The target was a DUF1819 domain-containing protein from Longimonas, possibly a single domain of it: MPYRTTFAAGTLLHDEVRCVLRAAGSDGSLDDVSPEVLDINSAAGRERRFLEVKRRLQNVEQRIWADLLTLSPAEQRVVLYYVCMKTYALVRDIHMNAVLPAWRSIAQSLGAVDIQRVLDTQADNHPEIDDWSPETHDKIQQVVRRMLSDVGLLQGGQLQRIRLPYAFWARFARVGDVWFLEAMLLNKEERAAAINAARMSGNASVG

The starting binder was a nanobody of 113 residues: DVQLQASGGGSVQAGGSLRLSCVASQNLDYLYSMGWYRQVPGSQRERVALIIEDLIDYAGSVEGRFTISRDNAKNSIYLQMNNLKPEDSAVYYCRAQRYDQYWGQGTQVTVSS

In silico complex, binder last:
Amino acid sequence: MPYRTTFAAGTLLHDEVRCVLRAAGSDGSLDDVSPEVLDINSAAGRERRFLEVKRRLQNVEQRIWADLLTLSPAEQRVVLYYVCMKTYALVRDIHMNAVLPAWRSIAQSLGAVDIQRVLDTQADNHPEIDDWSPETHDKIQQVVRRMLSDVGLLQGGQLQRIRLPYAFWARFARVGDVWFLEAMLLNKEERAAAINAARMSGNASVG
Amino acid sequence: DVQLQASGGGSVQAGGSLRLSCVASQNLDYLYSMGWYRQVPGSQRERVALIIEDLIDYAGSVEGRFTISRDNAKNSIYLQMNNLKPEDSAVYYCRAQRYDQYWGQGTQVTVSS
Repeated sequence: MPYRTTFAAGTLLHDEVRCVLRAAGSDGSLDDVSPEVLDINSAAGRERRFLEVKRRLQNVEQRIWADLLTLSPAEQRVVLYYVCMKTYALVRDIHMNAVLPAWRSIAQSLGAVDIQRVLDTQADNHPEIDDWSPETHDKIQQVVRRMLSDVGLLQGGQLQRIRLPYAFWARFARVGDVWFLEAMLLNKEERAAAINAARMSGNASVG
Repeated sequence: DVQLQASGGGSVQAGGSLRLSCVASQNLDYLYSMGWYRQVPGSQRERVALIIEDLIDYAGSVEGRFTISRDNAKNSIYLQMNNLKPEDSAVYYCRAQRYDQYWGQGTQVTVSS
């Protein structure tokens, strides 16, 4: 599957998602929400943001984000980053092939060159990367680093942990996405604690 | 794409044992959650056993009787089923999940009184 780059039009879209979810019904349905809930002056910009918000949310199991407004702002940003990684394989692959190795290094730093190196390596299986303009490459580097900064993983070029309760991290284990716990720099013991907090009471983990 | 091949099902008397096997077409790293599920006709698939890293979880109805294990060198997971009961009769499916879910084709287990 070719990489999609439409995430580059925005970052986490935190404020936009909050506006959309405040207008959603108690069941979390987005069907009756209109673009007018967004506080964006340009009609075209408002519509583009609304469509992107819907695309991201509808690509992920509703139980991940239906209760977003009850979470802390830091927790909300982590959910939205998860949504971006689930929606855009390029964001996920950059994270897993640049952020994780950088975290495991002594420097624990991440810059634009680290992201470009992943783009260069991924081009072997994703030849569309070589067709993108240099401006597209720069935009991808900027937006991904902004997402990492917004979620709290990157500050001043240095990677850092996000301290949140294991009950929150359990959310991702319940849907079977242990990879995301490692992606968020939880160590083995922390991942085990989140998985234990998620233990199911006899229901299948499908859906 | 990961392909899973399940085997080891069959017919057995109540109190008997079976061992299910599931072989993956490629290496499954530690980020995969792996498990066994079962389904009777007209019902939803239910989780029987799960391995996530070193953590193992069982459905209450099988705890103490079933043992899940994996052999990373053989790209395989197993389900040892002891003290089988008629209510354990089902099609058993293995699953591997990382970013996506991959399912085996299923293997029938039939436990007769």

The site lay across the target's helices and adjoining loops. Its Trp179 was contacted by the binder's Leu31 in CDR1 and by Arg98 and Tyr99 in CDR3. In CDR2, Ile52 and Leu55 rested on the target's Ile195, while Glu53, Asp54 and Asp57 formed salt bridges with the target's Arg191, Lys188 and Arg199, respectively. Numbering is sequential along each chain and follows no antibody scheme.

All structures and changes in binding were computed, and none was checked by experiment. Each mutant was made from, and compared with, the best design so far, called the incumbent.

## Mutant 1: Arg98Tyr

Arg98, in CDR3, packed against the target's Trp179 and hydrogen-bonded to it through its own backbone. With tyrosine here, predicted affinity decreased. Tyr98 kept both contacts, but the binder's Tyr30 stopped packing on the target's Glu182, and Leu31 left Trp179. The ring may have disturbed the neighboring CDR1.

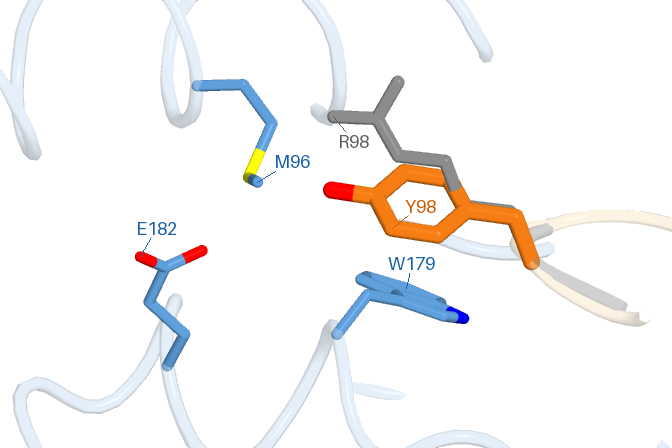
Arg98Tyr beside the target's Met96, Trp179 and Glu182, with the old side chain in gray, the new one in orange and target residues in blue. Each close-up shows one of several predicted models, with close polar atoms joined by dashes; the discussion ignores those that don't recur across predictions.

## Mutant 2: Tyr99Arg

The adjacent Tyr99 lay against the target's Arg92 and Trp179, with a backbone hydrogen bond to Lys86. The calculation strongly disfavored arginine. No reliable pose emerged, so its contacts could not be read. Losing an aromatic face and bringing a positive charge near Arg92 were both plausible causes.

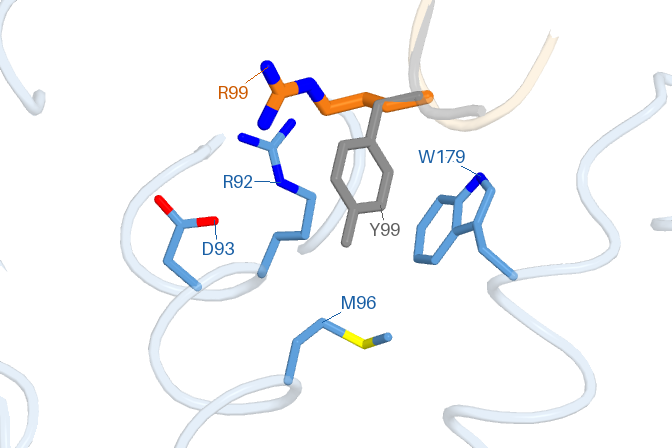
Tyr99Arg laid onto the incumbent's pose, near the target's Arg92, Asp93, Met96 and Trp179.

## Mutant 3: Arg98Lys

This mutation kept the positive charge of Arg98, which packed on the target's Trp179, but slimmed its tip. Predicted binding improved, and the mutant became the incumbent. Lys98 made the same packing contact and backbone hydrogen bond, so the contacts did not explain the gain. A slender chain may have fitted more easily than either arginine or tyrosine.

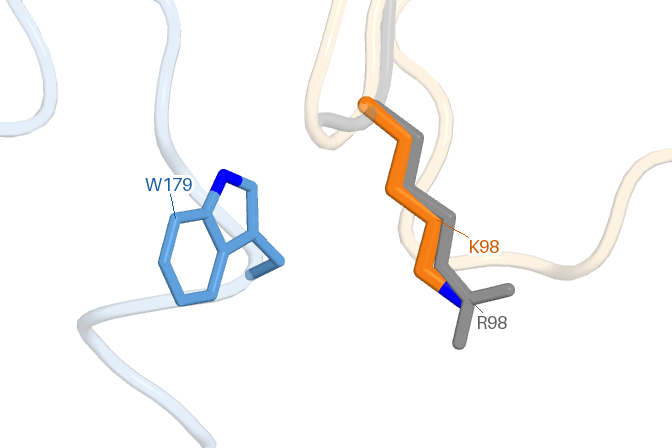
Arg98Lys next to the target's Trp179.

## Mutant 4: Gln97Lys

Gln97, in CDR3, packed on the target's Gly176 and hydrogen-bonded to Asp177 and to the backbones of Val175 and Gly176. The lysine mutant was inferior by the score. Lys97 stayed against Gly176 and formed a salt bridge with Asp177, but lost the backbone bonds and approached the target's positively charged Lys86. In this setting, the ion pair apparently did not repay those costs.

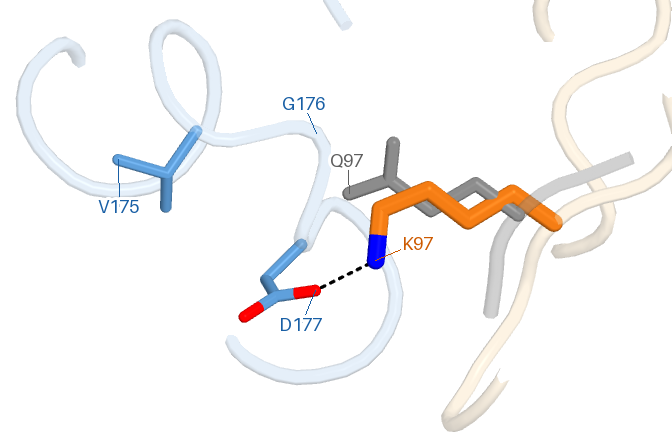
Gln97Lys at the target's Val175, Gly176 and Asp177.

## Mutant 5: Ser33Ile

Ser33, in CDR1, only grazed the target's Gly176. Isoleucine raised the predicted affinity and was carried forward with Lys98. Ile33 packed on both Gly176 and Val178, while the binder's Ile52 left Val178 and Gln97 lost its bond to Asp177. The larger nonpolar side chain probably covered a hydrophobic patch that serine had been too small to reach.

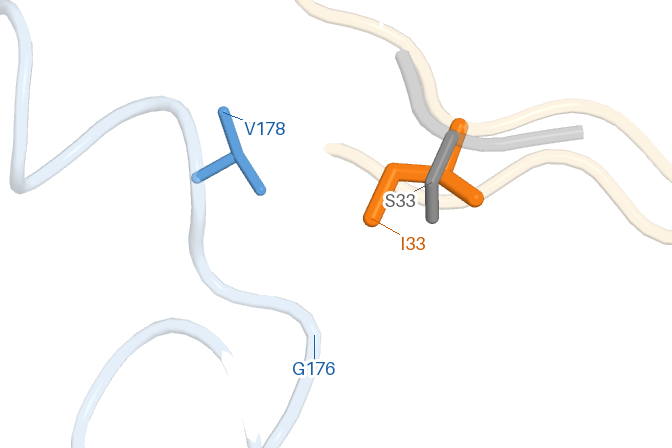
Ser33Ile beside the target's Gly176 and Val178.

## Mutant 6: Leu31Val

Leu31, also in CDR1, rested on the target's Trp179 and Glu182. Shortening it to valine left predicted binding essentially unchanged, and the incumbent stayed. Val31 made no lasting contact, the binder's Tyr30 released Glu182, and Gln97 lost its bond to the Val175 backbone. However, the binder's Tyr32 now packed on Val178 and Trp179 and hydrogen-bonded to Glu182, which seemed to offset the losses.

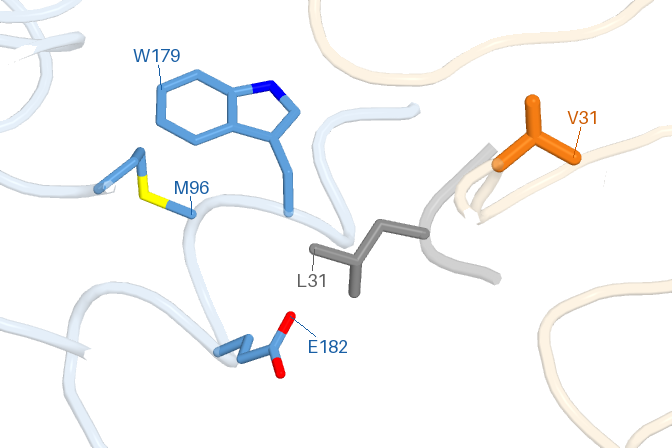
Leu31Val near the target's Met96, Trp179 and Glu182.

## Mutant 7: Leu55Ala

In the incumbent, Leu55 of CDR2 packed on the target's Ile195. The alanine mutant was about level by the score and was not kept. Ala55 merely brushed Arg199. In CDR1, Tyr32 again engaged Val178, Trp179 and Glu182 as Tyr30 and Leu31 gave up contacts. Either the leucine contributed little, or this rearrangement masked its loss.

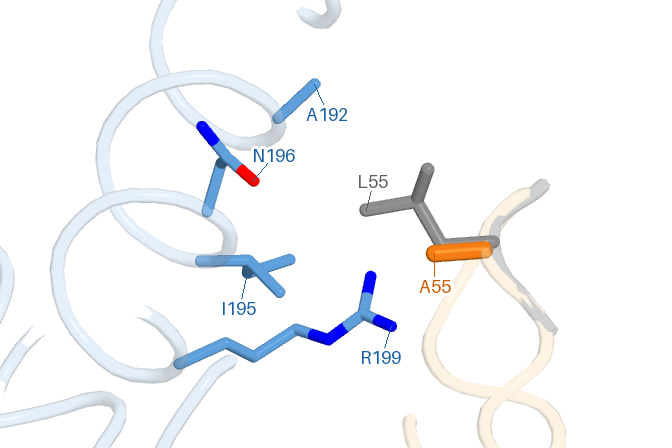
Leu55Ala near the target's Ala192, Ile195, Asn196 and Arg199.

## Mutant 8: Tyr99Trp

Tyr99, still lying against the target's Arg92 and Trp179, was exchanged for a larger aromatic residue. Predicted binding was reduced. Trp99 retained both contacts and added Met96, so no lost contact accounted for the result. The double ring may have been too bulky to sit comfortably.

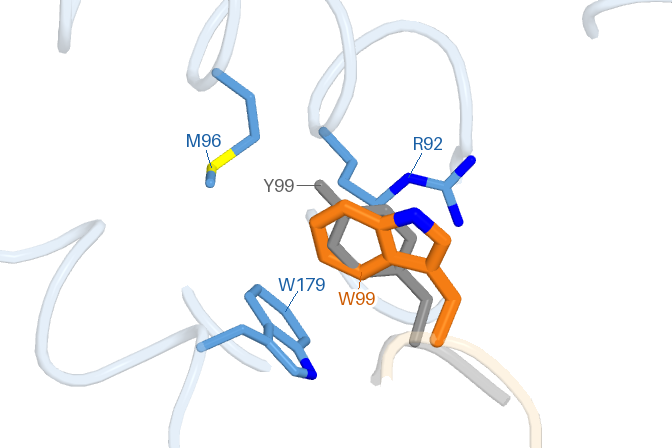
Tyr99Trp among the target's Arg92, Met96 and Trp179.

## Mutant 9: Tyr99Phe

Phenylalanine removed only the hydroxyl from the ring that packed on the target's Arg92 and Trp179. The calculation showed no clear preference, and tyrosine remained. Phe99 touched Arg92, Met96 and Trp179, just as tryptophan had. Together, the mutants at this position suggested that a six-membered aromatic ring mattered and the hydroxyl was dispensable.

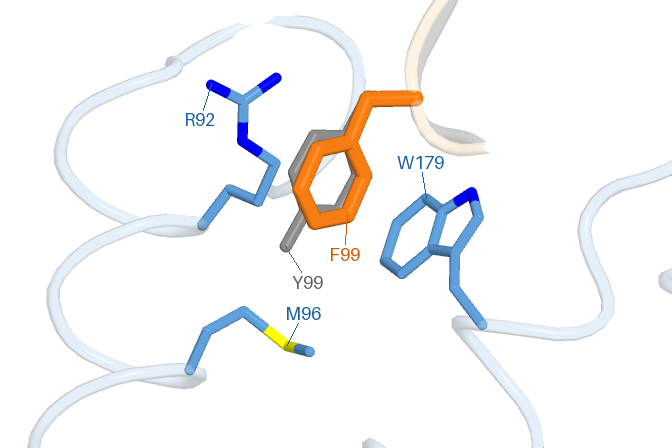
Tyr99Phe among the target's Arg92, Met96 and Trp179.

## Mutant 10: Leu55Thr

Leu55, on the target's Ile195, was replaced with the smaller, more polar threonine. Predicted affinity hardly moved, so the incumbent stood. Thr55 packed on both Ile195 and Arg199. With alanine also tolerated, this position appeared to demand little of its side chain.

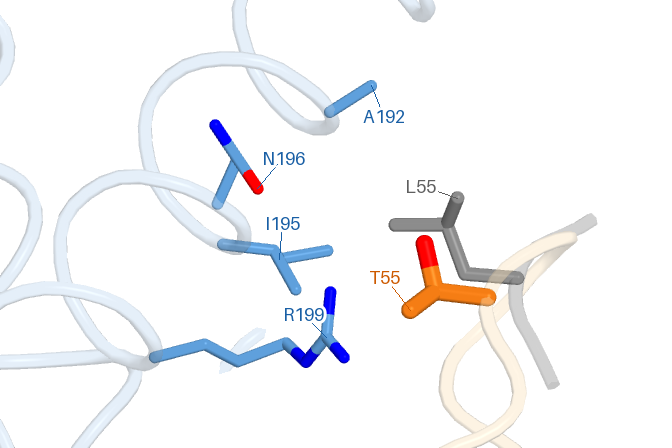
Leu55Thr near the target's Ala192, Ile195, Asn196 and Arg199.

## Mutant 11: Gln97Val

Gln97 still packed on the target's Gly176 and hydrogen-bonded to the backbones of Val175 and Gly176. With valine in its place, predicted affinity fell sharply. Val97 had no persistent contact with the target. Short and nonpolar, it presumably could neither reach this loop nor satisfy its polar groups.

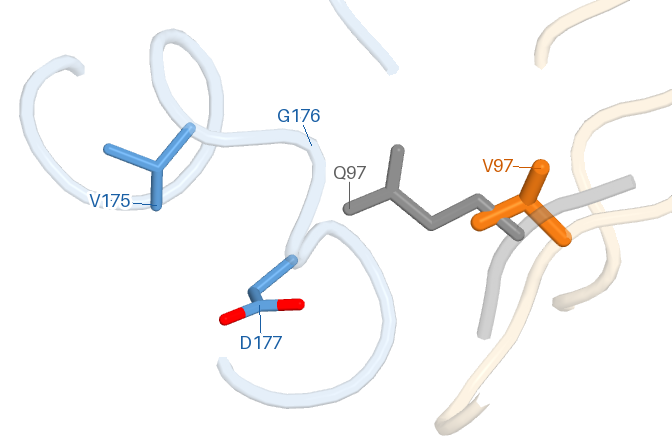
Gln97Val at the target's Val175, Gly176 and Asp177.

## Mutant 12: Ile52Tyr

Ile52, in CDR2, packed against the target's Ile195. Tyrosine was disfavored by the calculation. Tyr52 kept that contact, reached Val178 and hydrogen-bonded to Arg191. Elsewhere in the binder, Gln97 regained its bond to Asp177, while Lys98 stopped packing on Trp179. The contacts gave no clear explanation, although the ring may have crowded a surface already occupied by Ile33.

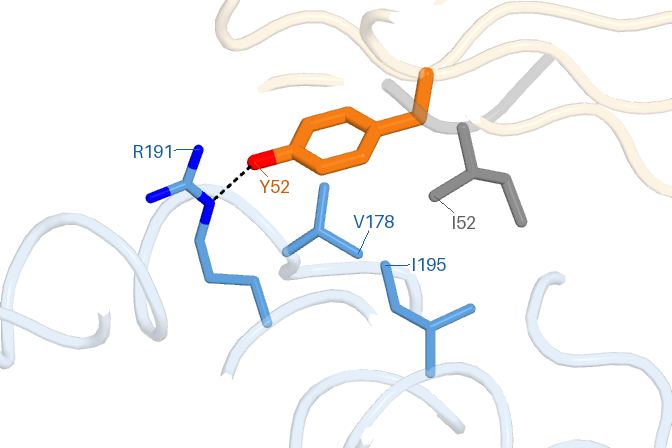
Ile52Tyr beside the target's Val178, Arg191 and Ile195.

## Mutant 13: Gln97Lys with Ile33 present

Lysine was tried again at position 97, where glutamine now held the target's Val175 and Gly176 but not Asp177. This mutant was superior by the score and became the incumbent, carrying Ile33, Lys97 and Lys98. Lys97 again packed on Gly176, paired with Asp177 and sat near Lys86, but this time it also hydrogen-bonded to the Gly176 backbone.

Only Ile33 distinguished this background from that of mutant 4. It probably left glutamine with less to lose and let lysine sit better, so a mutation rejected in one context can deserve another test after its surroundings change.

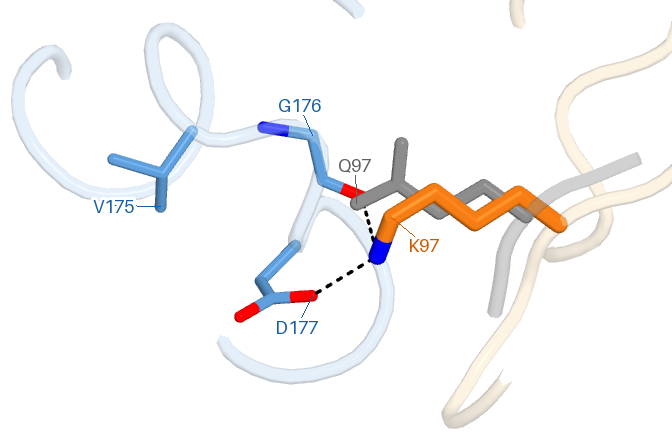
Gln97Lys at the target's Val175, Gly176 and Asp177.

## Mutant 14: Leu31Phe

Leu31, which lay on the target's Trp179 and Glu182, was enlarged to phenylalanine. Predicted affinity increased, and Phe31 joined the incumbent. Yet it made no stable contact with the target. The binder's Tyr32 took up Val178, Trp179 and Glu182, as Tyr30 released Glu182 and Lys98 stopped packing on Trp179. A similar CDR1 switch had brought no gain in mutants 6 and 7, so the contacts alone did not explain the result. Phenylalanine may have supported the loop's shape indirectly.

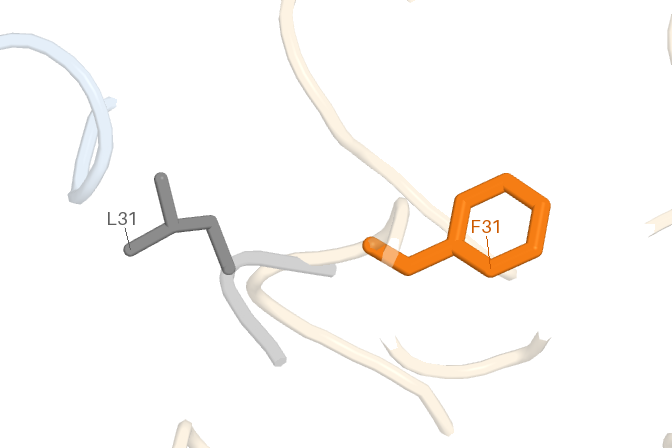
Leu31Phe with the old binder laid onto the new pose and no target residue close enough to be drawn.

## Mutant 15: Leu50Arg

Leu50, in CDR2, made only glancing contact with the target's Val206. The arginine mutant proved inferior by the score. Arg50 packed on Val206 and hydrogen-bonded to its backbone, but the binder's Asp57 stopped packing on Arg199, and Lys97 moved away from Lys86. Accommodating a long, charged side chain may have cost more than its new contacts returned.

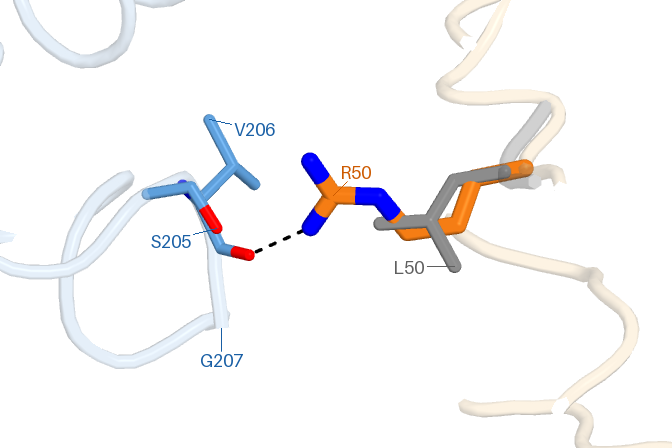
Leu50Arg beside the target's Ser205, Val206 and Gly207.

## Mutant 16: Ile33Thr

Ile33 covered the target's Gly176 and Val178. Threonine, similarly branched but smaller and polar, greatly reduced predicted binding. Thr33 lost both contacts and touched Gly207 instead, and Lys97 again drew away from Lys86. As with the original serine, a small hydroxyl-bearing residue seemed a poor match for the patch around Val178.

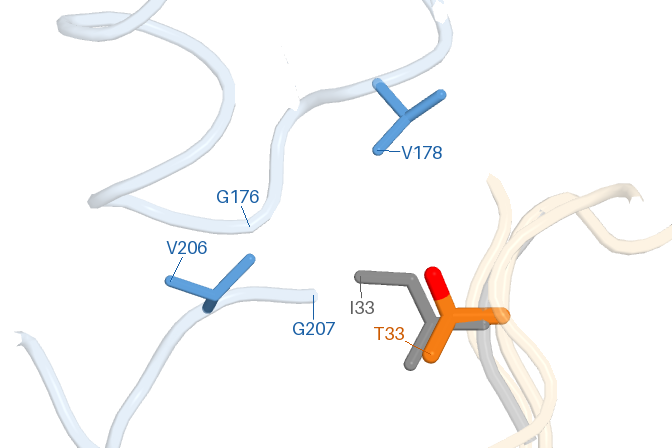
Ile33Thr among the target's Gly176, Val178, Val206 and Gly207.

## Mutant 17: Lys97Tyr

In the incumbent, Lys97 packed on the target's Gly176 and Asp177 and formed a salt bridge with the latter, close to Lys86. Tyrosine was heavily disfavored by the calculation. The pose shifted, Tyr97 found no consistent partner, and the binder's Arg95 lost a hydrogen bond to the target's Gly207 backbone. A rigid, uncharged ring evidently could not stand in for a flexible chain with a polar tip.

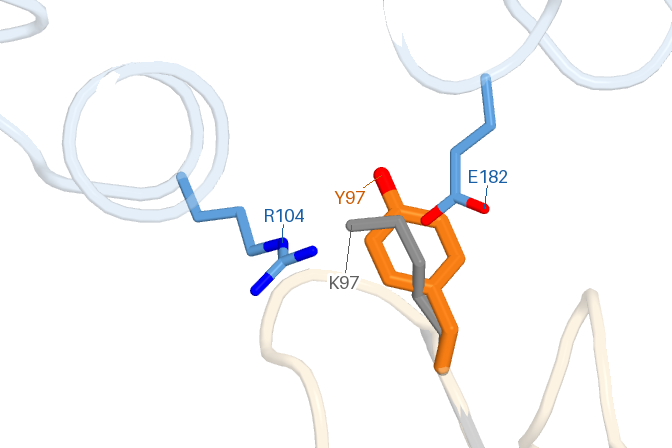
Lys97Tyr with the old binder laid onto the new pose, showing the target's Arg104 and Glu182.

## Mutant 18: Lys97Asp

Aspartate reversed the charge of Lys97, which paired with the target's Asp177 while lying near Lys86. Predicted affinity decreased. Asp97 scarcely reached Gly176, the salt bridge disappeared, and Arg95 again lost its bond to Gly207. A short acidic side chain was probably ill suited to Asp177, despite the positive Lys86 nearby.

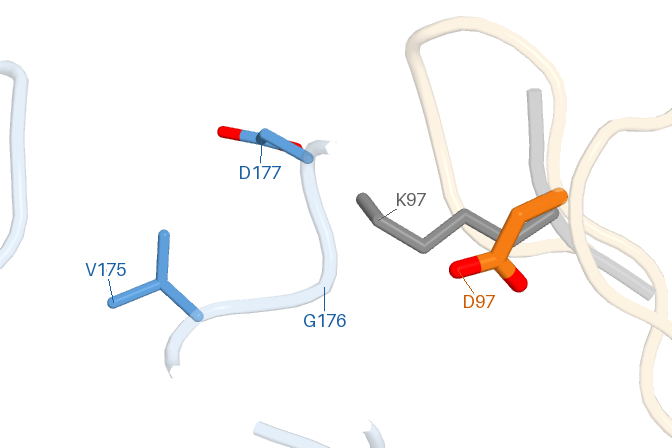
Lys97Asp at the target's Val175, Gly176 and Asp177.

## The resulting design

The best design overall was mutant 14, Leu31Phe/Ser33Ile/Gln97Lys/Arg98Lys. It was far superior to the starting nanobody by the score, and its interface was predicted with confidence.

Its sequence was: DVQLQASGGGSVQAGGSLRLSCVASQNLDYFYIMGWYRQVPGSQRERVALIIEDLIDYAGSVEGRFTISRDNAKNSIYLQMNNLKPEDSAVYYCRAKKYDQYWGQGTQVTVSS

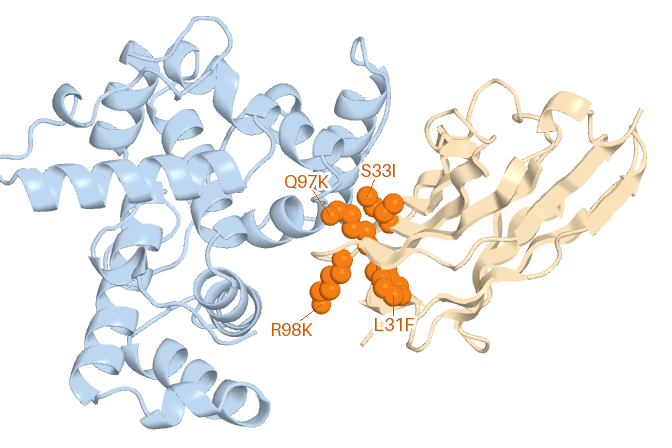
The final complex, with the target in pale blue, the binder in pale orange and the side chains that differ from the start as orange spheres.

## What the target asked of a binder

The predictions favored three features most clearly. Binder position 33 needed a hydrophobic side chain, here isoleucine, over the target's Gly176 and Val178. Position 97 needed a long chain able to donate hydrogen bonds to the target's loop, with lysine preferred for Asp177 once Ile33 was present. Position 99 needed tyrosine or phenylalanine against Arg92, Met96 and Trp179.

Around these, the binder's Tyr32 covered the target's Val178, Trp179 and Glu182, Arg95 bonded to the Gly207 backbone, and Glu53, Asp54 and Asp57 paired with Arg191, Lys188 and Arg199. None of these binder residues was mutated, so their individual worth remained untested. Phe31 and Lys98 were favored although neither kept a steady contact in the final model, and position 55 tolerated smaller residues.

The calculations argued against small polar residues at 33, valine, tyrosine or aspartate at 97, arginine or tryptophan at 99, tyrosine at 52 or 98, and arginine at 50. On this surface, they favored side chains of fitting size and chemistry over those that simply added contacts.